Tuning a minibinder against a cytoplasmic protein

Our target is a cytoplasmic protein, or possibly one domain of it: MSSTSYAEKYRHIDFRKNPEQYCIGKGEQGVLIAEPYKSEILPHWRFKTPEIAKDSAARIYELFLNYKKVNDFVGMDMARKFLQMGFTRSRRYANHSSGRKYVNNKKQPQEEHSEQSEKAKSAAVFLEFLRKVKNDEVYKKLYAAHKKLEKNRIPDDY

Our starting design is a 64-residue minibinder: MTLYEFIQKNYDFLKKQIEKADVSDKEELYKMAKKALEDAKEDVKNGGSIENFLDALLDIYEEY

Folding the sequences together gives this model.
Amino acid sequence: MSSTSYAEKYRHIDFRKNPEQYCIGKGEQGVLIAEPYKSEILPHWRFKTPEIAKDSAARIYELFLNYKKVNDFVGMDMARKFLQMGFTRSRRYANHSSGRKYVNNKKQPQEEHSEQSEKAKSAAVFLEFLRKVKNDEVYKKLYAAHKKLEKNRIPDDY
Amino acid sequence: MTLYEFIQKNYDFLKKQIEKADVSDKEELYKMAKKALEDAKEDVKNGGSIENFLDALLDIYEEY
């Protein structure tokens, strides 16, 4: 499902009031769309430096634990999506393949290596907290339950 | 809410985050955000998607 299709279907739903309508999707699908959780978590999502990424990931994990405390699966899964996005986007910059602005104008090897190292450190930080979420027994239980709910909710052809 | 209202809401939210940010280069971030908004409105007007807008927002959030 494209981001446009996800937004068309879900942008006006309050998932705190209607958690049964939440679609987990693939990867970080809907991370910038699903409210109120996007607006609650996004202000804490930062990763320009490893130090910033560490504070960001820790704060997002704290939100995950707060959502867990009140059995708010959608909030828990949205926090997971933000941690995953922090990992995937930091890793994209660390892999060097995305940075064309350094290719033809004699990009300094030392600068290039330093930036890759910094982004790799940021990615590792998000991955550490992502693993904590994915290994959380309550999260795993609620995730499985929600997948069952999604399967049973779809009336088309089955 | 319409897709136009969704785009505007996300732009306004981004501006609030930039204002709070402790960075020296806010004027450049505001320019990037304004361009993303204008491009997104034109894309939606022409029946296009919001994928470029969302990607542009993420690129901006990555700068600080």

The binder meets the site with its first and third helices. The target offers a nonpolar surface around Leu32, Ile33, Leu42, Pro43, Trp45 and Met85, an N-terminal stretch from Ser2 to His12, and basic residues including Lys38, Arg89 and Arg92. All structures and effects on binding here are computed estimates, not measurements. We compare each mutant with the parent sequence, meaning the best design up to that point.

Suppose we introduce L3K+E51M, in the binder's first and third helices. What happens to binding?

Result: Predicted binding decreases sharply. In the parent sequence, Leu3 lies against target Arg11, and Glu51 hydrogen-bonds to the backbone of target Ser3. The mutant cannot be placed reliably on the target, and we cannot separate the effects of its replacements. Neither is kept.

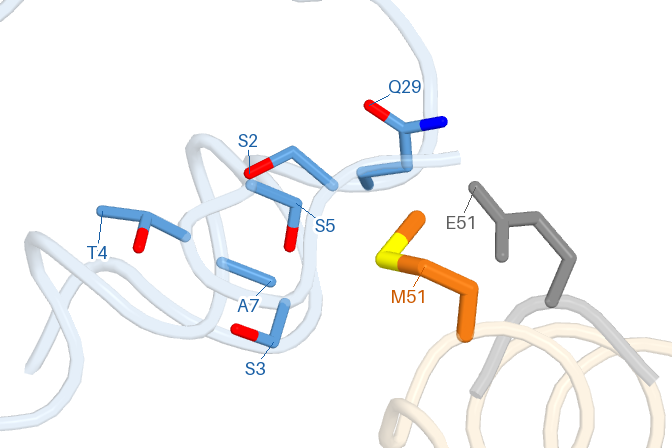
E51M near target Ser2, Ser3 and Thr4, with the old side chain gray, the new one orange and target residues blue. These views use one predicted model apiece and draw its polar contacts as dashes; a bond that most other predictions lack is treated as absent in the text.

Is the E51S mutant a better binder than the parent sequence?

Result: No, it is predicted to be poorer. Serine only grazes target Ser3 and Thr4, and is probably too short to hold glutamate's backbone hydrogen bond. Binder Ser49 gains a hydrogen bond to target Thr4, but binder Ile50 loses contact with Ser3. Glu51 stays.

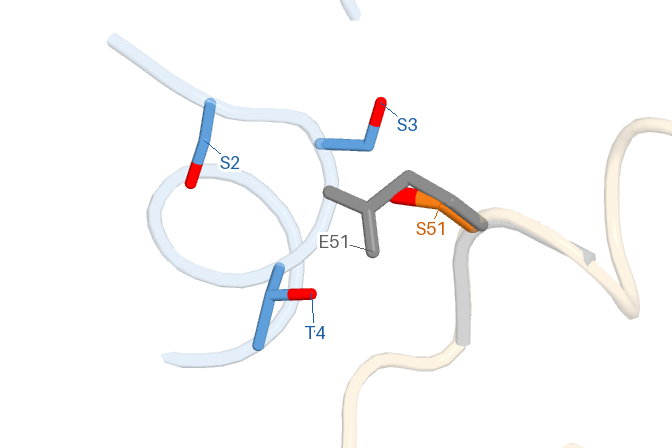
E51S beside target Ser2, Ser3 and Thr4.

Would N10Q, in the first helix, be expected to raise or lower binding?

Result: Raise it, according to the prediction. Binder Asn10 hydrogen-bonds to target Lys38. Glutamine keeps that bond and adds one to the backbone of target Leu32, presumably because an extra methylene extends the amide's reach. This mutant becomes the parent sequence.

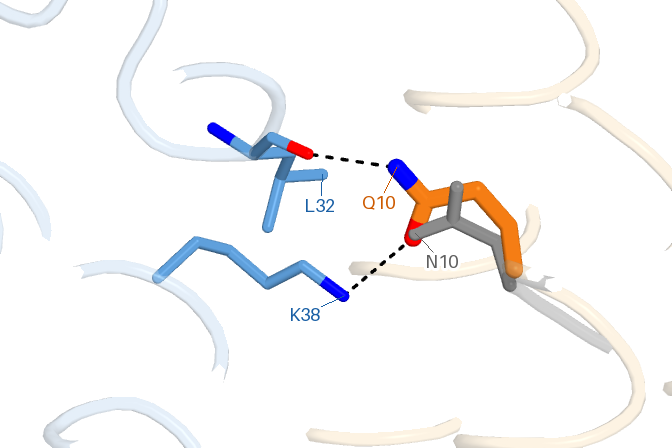
N10Q with target Leu32 and Lys38.

If you tried F13Y+L58K, what outcome would you anticipate?

Result: A steep decline in predicted binding, with no dependable arrangement of the complex. Phe13, in the binder's first helix, covers target Ser39, Leu42 and Pro43, while Leu58, in the third, sits among target Leu32, Trp45, Met85 and Arg89. Putting lysine in a largely nonpolar spot beside an arginine is plausibly costly, though tyrosine's hydroxyl may also matter. We discard both.

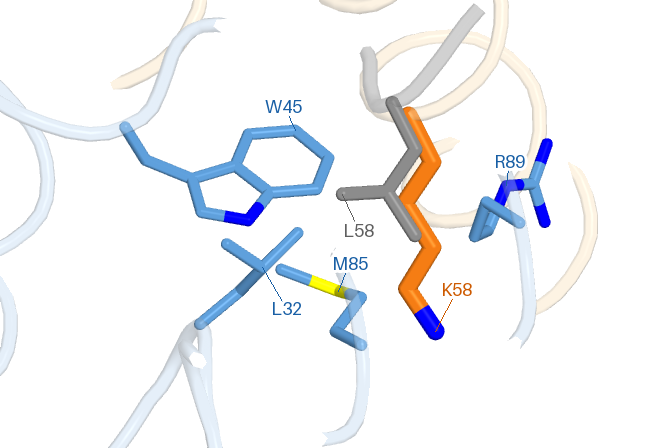
L58K among target Leu32, Trp45, Met85 and Arg89.

Does S49Y, in the loop before the third helix, raise binding?

Result: It doesn't; it lowers predicted binding greatly. Serine and tyrosine alike only skim target Thr4, so local contacts do not explain the drop. Farther away, binder Asp55 loses its salt bridge to target Arg89, and binder Glu63 its backbone hydrogen bond to target Lys48. Ser49 stays.

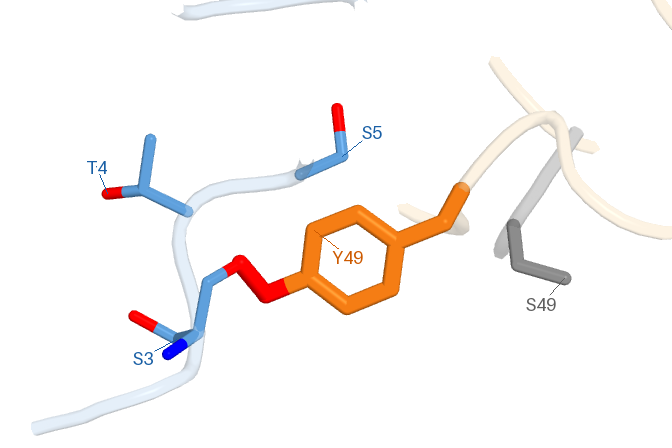
S49Y near target Ser3, Thr4 and Ser5.

What happens to binding if we introduce L3A?

Result: Modelled binding decreases greatly. Alanine scarcely reaches target Arg11, whose long side chain lay against leucine. Binder Met1 also stops packing against Arg11, and binder Ile50 trades target Thr4 for Ala7. This suggests that bulk at position 3 helps seat this whole end of the binder, and Leu3 remains.

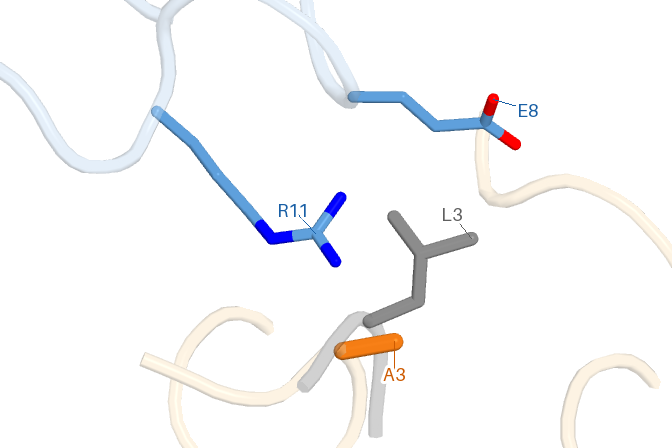
L3A beside target Glu8 and Arg11.

Is the F13P+Y61R version a better binder than the parent sequence?

Result: No, it is predicted to be far poorer. Binder Pro13 makes no lasting target contact and may distort the first helix, where Gln10 and Gln17 lose target Leu32 and Pro43 respectively. In the third helix, Tyr61 rested on target Leu42 and Trp45; arginine keeps Leu42 and hydrogen-bonds to its backbone, but loses Trp45. Either replacement could be responsible, and neither is kept.

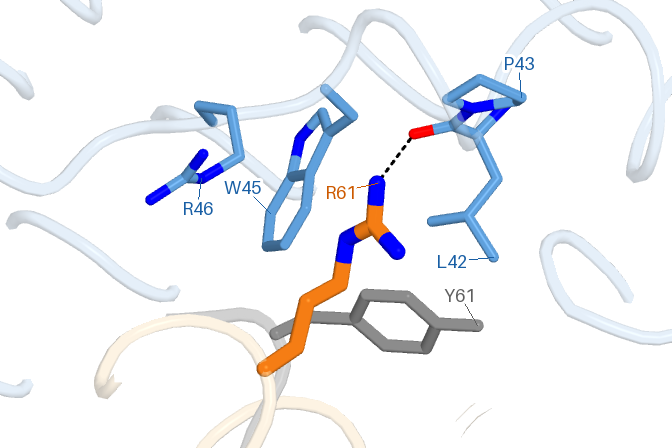
Y61R with target Leu42, Pro43, Trp45 and Arg46.

Would you expect F6S, in the first helix, to raise or lower binding?

Result: Lower it, and by a large predicted margin. Binder Phe6 spans target Ala7, Arg11 and Ile33, whereas serine only brushes Arg11. Binder Ile50 and Glu51 also lose their hydrogen bonds to target Thr4 and Ser3. A small polar group apparently cannot stand in for the ring, so Phe6 stays.

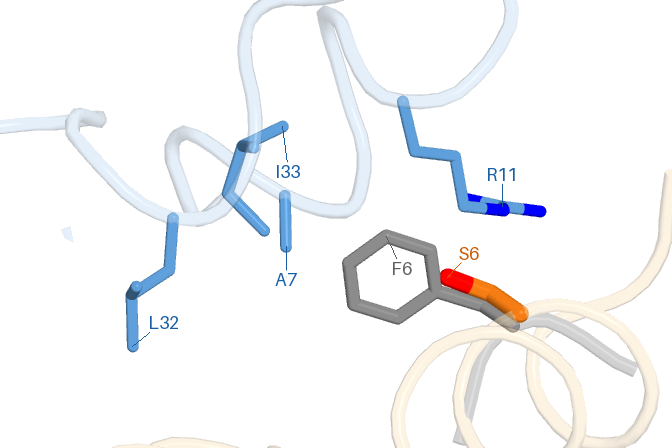
F6S among target Ala7, Arg11, Leu32 and Ile33.

What would you anticipate from I50V, at the start of the third helix?

Result: A decline in computed binding. Binder Ile50 nestles against target Ser3 and Thr4, with a backbone hydrogen bond to Thr4. Valine merely grazes target Ala7, and neighbouring binder Glu51 lets go of Ser3. Even one carbon seems to matter for this fit, and we keep isoleucine.

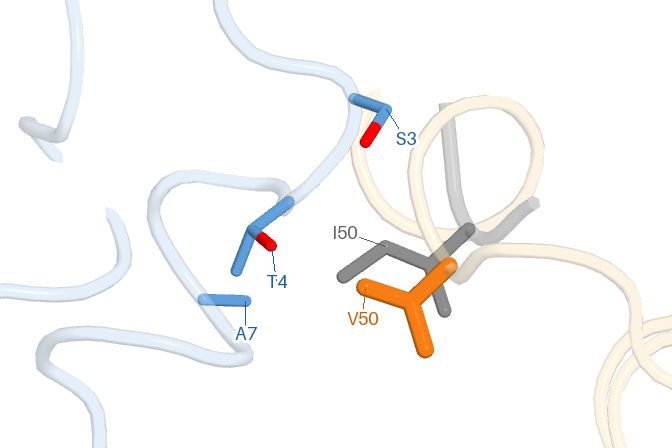
I50V near target Ser3, Thr4 and Ala7.

Does I50S raise binding?

Result: It doesn't; predicted binding falls steeply. Serine loses the same local contacts as valine, binder Glu51 again releases target Ser3, and binder Phe6 comes away from target Ile33. The cost appears to grow as position 50 becomes smaller and more polar. Ile50 stays.

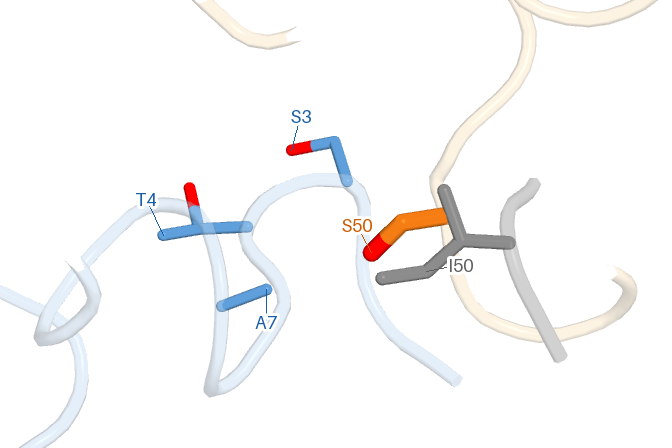
I50S near target Ser3, Thr4 and Ala7.

Suppose we introduce F13E. How does binding respond?

Result: It is predicted to decrease greatly. Glutamate forms a salt bridge with target Lys38, but gives up the ring's contacts with Ser39, Leu42 and Pro43 and approaches the like charge of target Glu35. Binder Gln10 also loses its bond to target Leu32. Lost packing and repulsion probably outweigh the new bridge, and Phe13 remains.

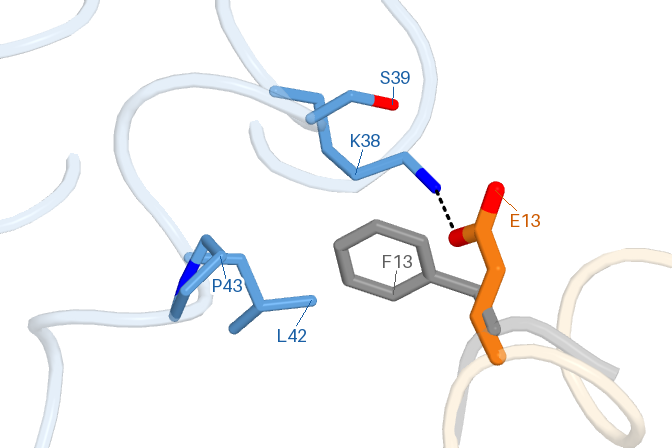
F13E with target Lys38, Ser39, Leu42 and Pro43.

Does E62Y, late in the third helix, make a better binder?

Result: No, the two designs are predicted to be on par. Binder Glu62 touches target Phe47 and forms a salt bridge with Arg89. Tyrosine drops that bridge but lies against target Phe47, Lys48, Tyr93 and Lys119, hydrogen-bonding to the last, while binder Glu63 gains a salt bridge to Lys48. Gains and losses seem to cancel, and the parent sequence stands.

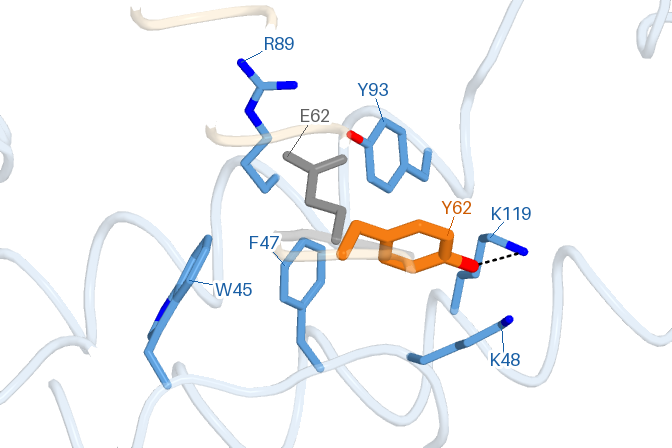
E62Y among target Phe47, Lys48, Arg89, Tyr93 and Lys119.

Should we expect L3E to raise or lower binding?

Result: Lower it greatly, the prediction says. Glutamate might seem a natural partner for target Arg11, yet it hardly meets that residue and forms no salt bridge. Binder Ile50 and Glu51 lose their hydrogen bonds to target Thr4 and Ser3. As with alanine, missing nonpolar contact is a likely cause, and the replacement is dropped.

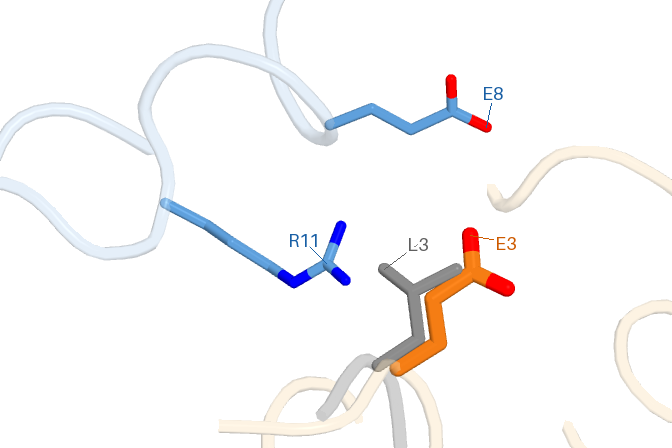
L3E beside target Glu8 and Arg11.

If you tried Q10K, what would you anticipate?

Result: A large decline in modelled binding, with no trustworthy placement of the binder. Binder Gln10 hydrogen-bonds to target Lys38 and the Leu32 backbone. A charged lysine cannot accept a hydrogen bond and may repel Lys38, although we have no reliable structure to check this against. Gln10 stays.

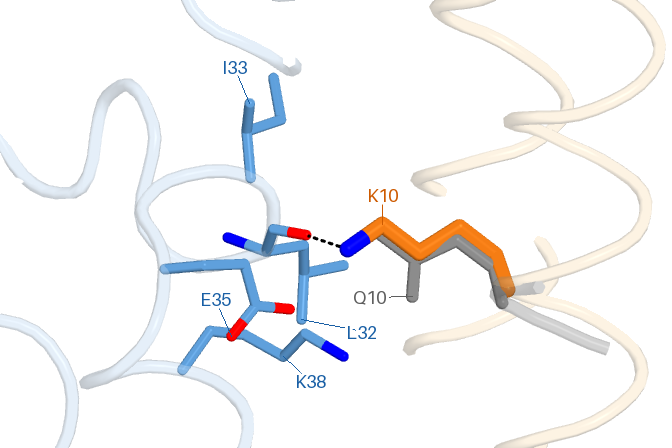
Q10K with target Leu32, Ile33, Glu35 and Lys38.

Does L3M raise binding?

Result: It does, in the prediction. Where leucine lay against target Arg11 alone, methionine also reaches target Ala7 and Glu8. Its longer, flexible side chain seems to preserve nonpolar contact while spreading it along the target's helix. The parent sequence now carries L3M+N10Q.

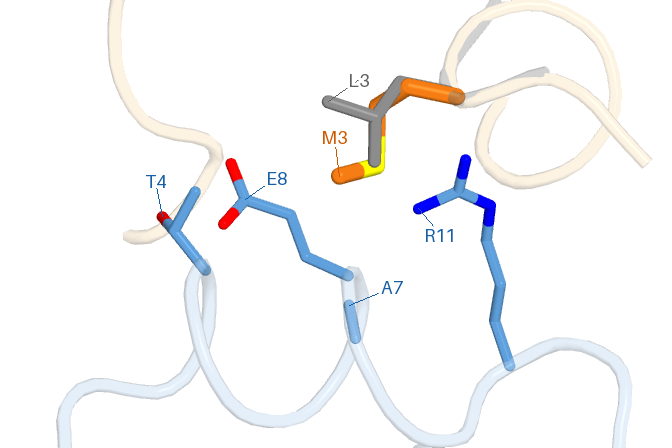
L3M among target Thr4, Ala7, Glu8 and Arg11.

What happens if we introduce E51S into this new parent sequence?

Result: Predicted binding decreases again. Binder Glu51 now hydrogen-bonds to target Ser2 and Thr4 and to the backbone of Ser3 and Thr4, as suits a carboxylate at the start of a helix. Serine only brushes Ser3. Binder Ser49 again bonds to target Thr4, apparently too little compensation, and binder Gln10 loses target Leu32. We keep Glu51.

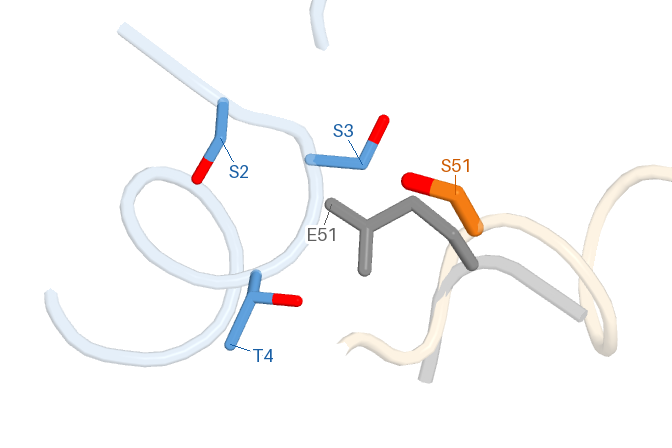
E51S with target Ser2, Ser3 and Thr4.

Does E62S+Y64L, at the binder's C-terminal end, give a better binder?

Result: Yes, it is predicted to be the better one. Binder Ser62 touches target Phe47 and Tyr93 but lacks glutamate's salt bridge to Arg89 and hydrogen bond to Tyr93. Meanwhile, binder Asp55 gains a salt bridge to target Arg92 and binder Asp59 a hydrogen bond to Tyr93, though binder Glu63 loses its backbone bond to target Lys48. Terminal Leu64, like the tyrosine before it, only skims target Arg46 and Lys48. The aspartates' new partners may explain the gain, but we cannot credit either replacement alone. Both join the parent sequence.

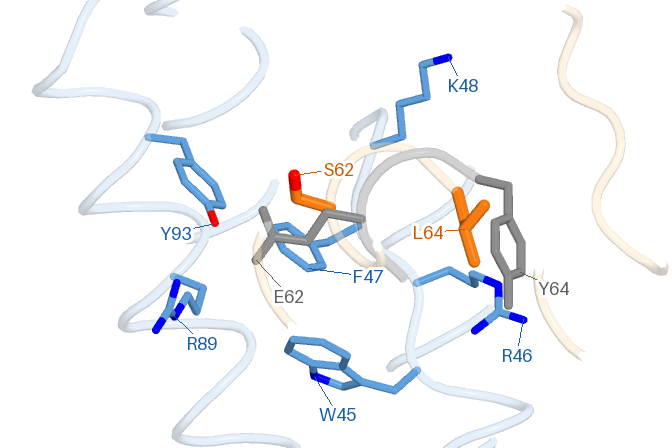
E62S+Y64L near target Arg46, Phe47, Lys48, Arg89 and Tyr93.

Would F13W+S49Y be expected to raise or lower binding?

Result: Lower it, by a wide computed margin. Binder Trp13 keeps target Leu42 but loses Ser39 and Pro43, while binder Tyr49 rests on target Thr4. Some contacts appear, including binder Gln10 with target Lys38, but binder Phe6, Gln10 and Gln17 lose target Ala7, Leu32 and Pro43 respectively. The bulkier ring may shift the first helix, yet S49Y alone was already very unfavorable, so we cannot single out tryptophan. Neither is kept.

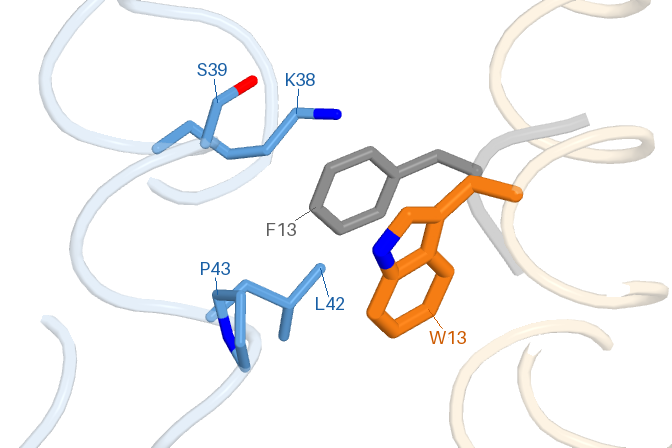
F13W with target Lys38, Ser39, Leu42 and Pro43.

The best design overall carries L3M+N10Q+E62S+Y64L. Its interface is modelled with confidence, and it is predicted to bind far better than the starting design.

Its sequence is: MTMYEFIQKQYDFLKKQIEKADVSDKEELYKMAKKALEDAKEDVKNGGSIENFLDALLDIYSEL

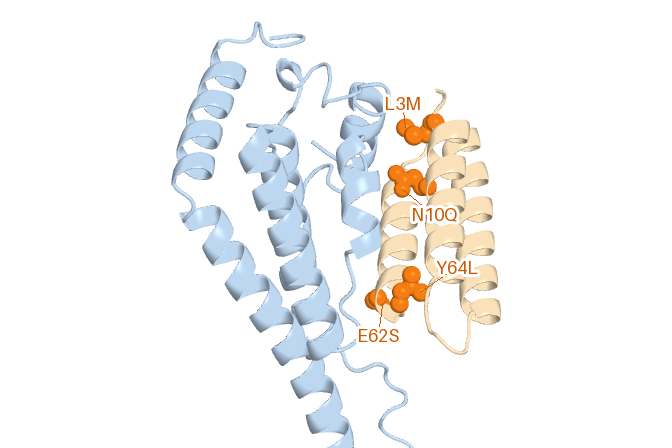
The whole final complex, with the target pale blue, the binder pale orange and side chains that differ from the start as orange spheres.

So what does this target want from a binder? Around its N-terminal stretch, the predictions favor substantial nonpolar side chains at binder Met3, Phe6 and Ile50, with Glu51 reaching the target's backbone. They favor glutamine at binder position 10, long enough to meet the backbone of target Leu32, and phenylalanine at position 13, over target Leu42 and Pro43.

The favored design also covers the nonpolar surface with binder Leu54, Leu58 and Tyr61, and meets the target's Arg89 and Arg92 patch with binder Asp55 and Asp59, though no mutant tests any of these alone. Binder position 62 looks more forgiving, accepting tyrosine, or serine together with Leu64. The predictions argue against shrinking binder positions 3, 6, 50 or 51, putting glutamate at 3 or 13 or lysine at 10, and placing tyrosine at loop position 49.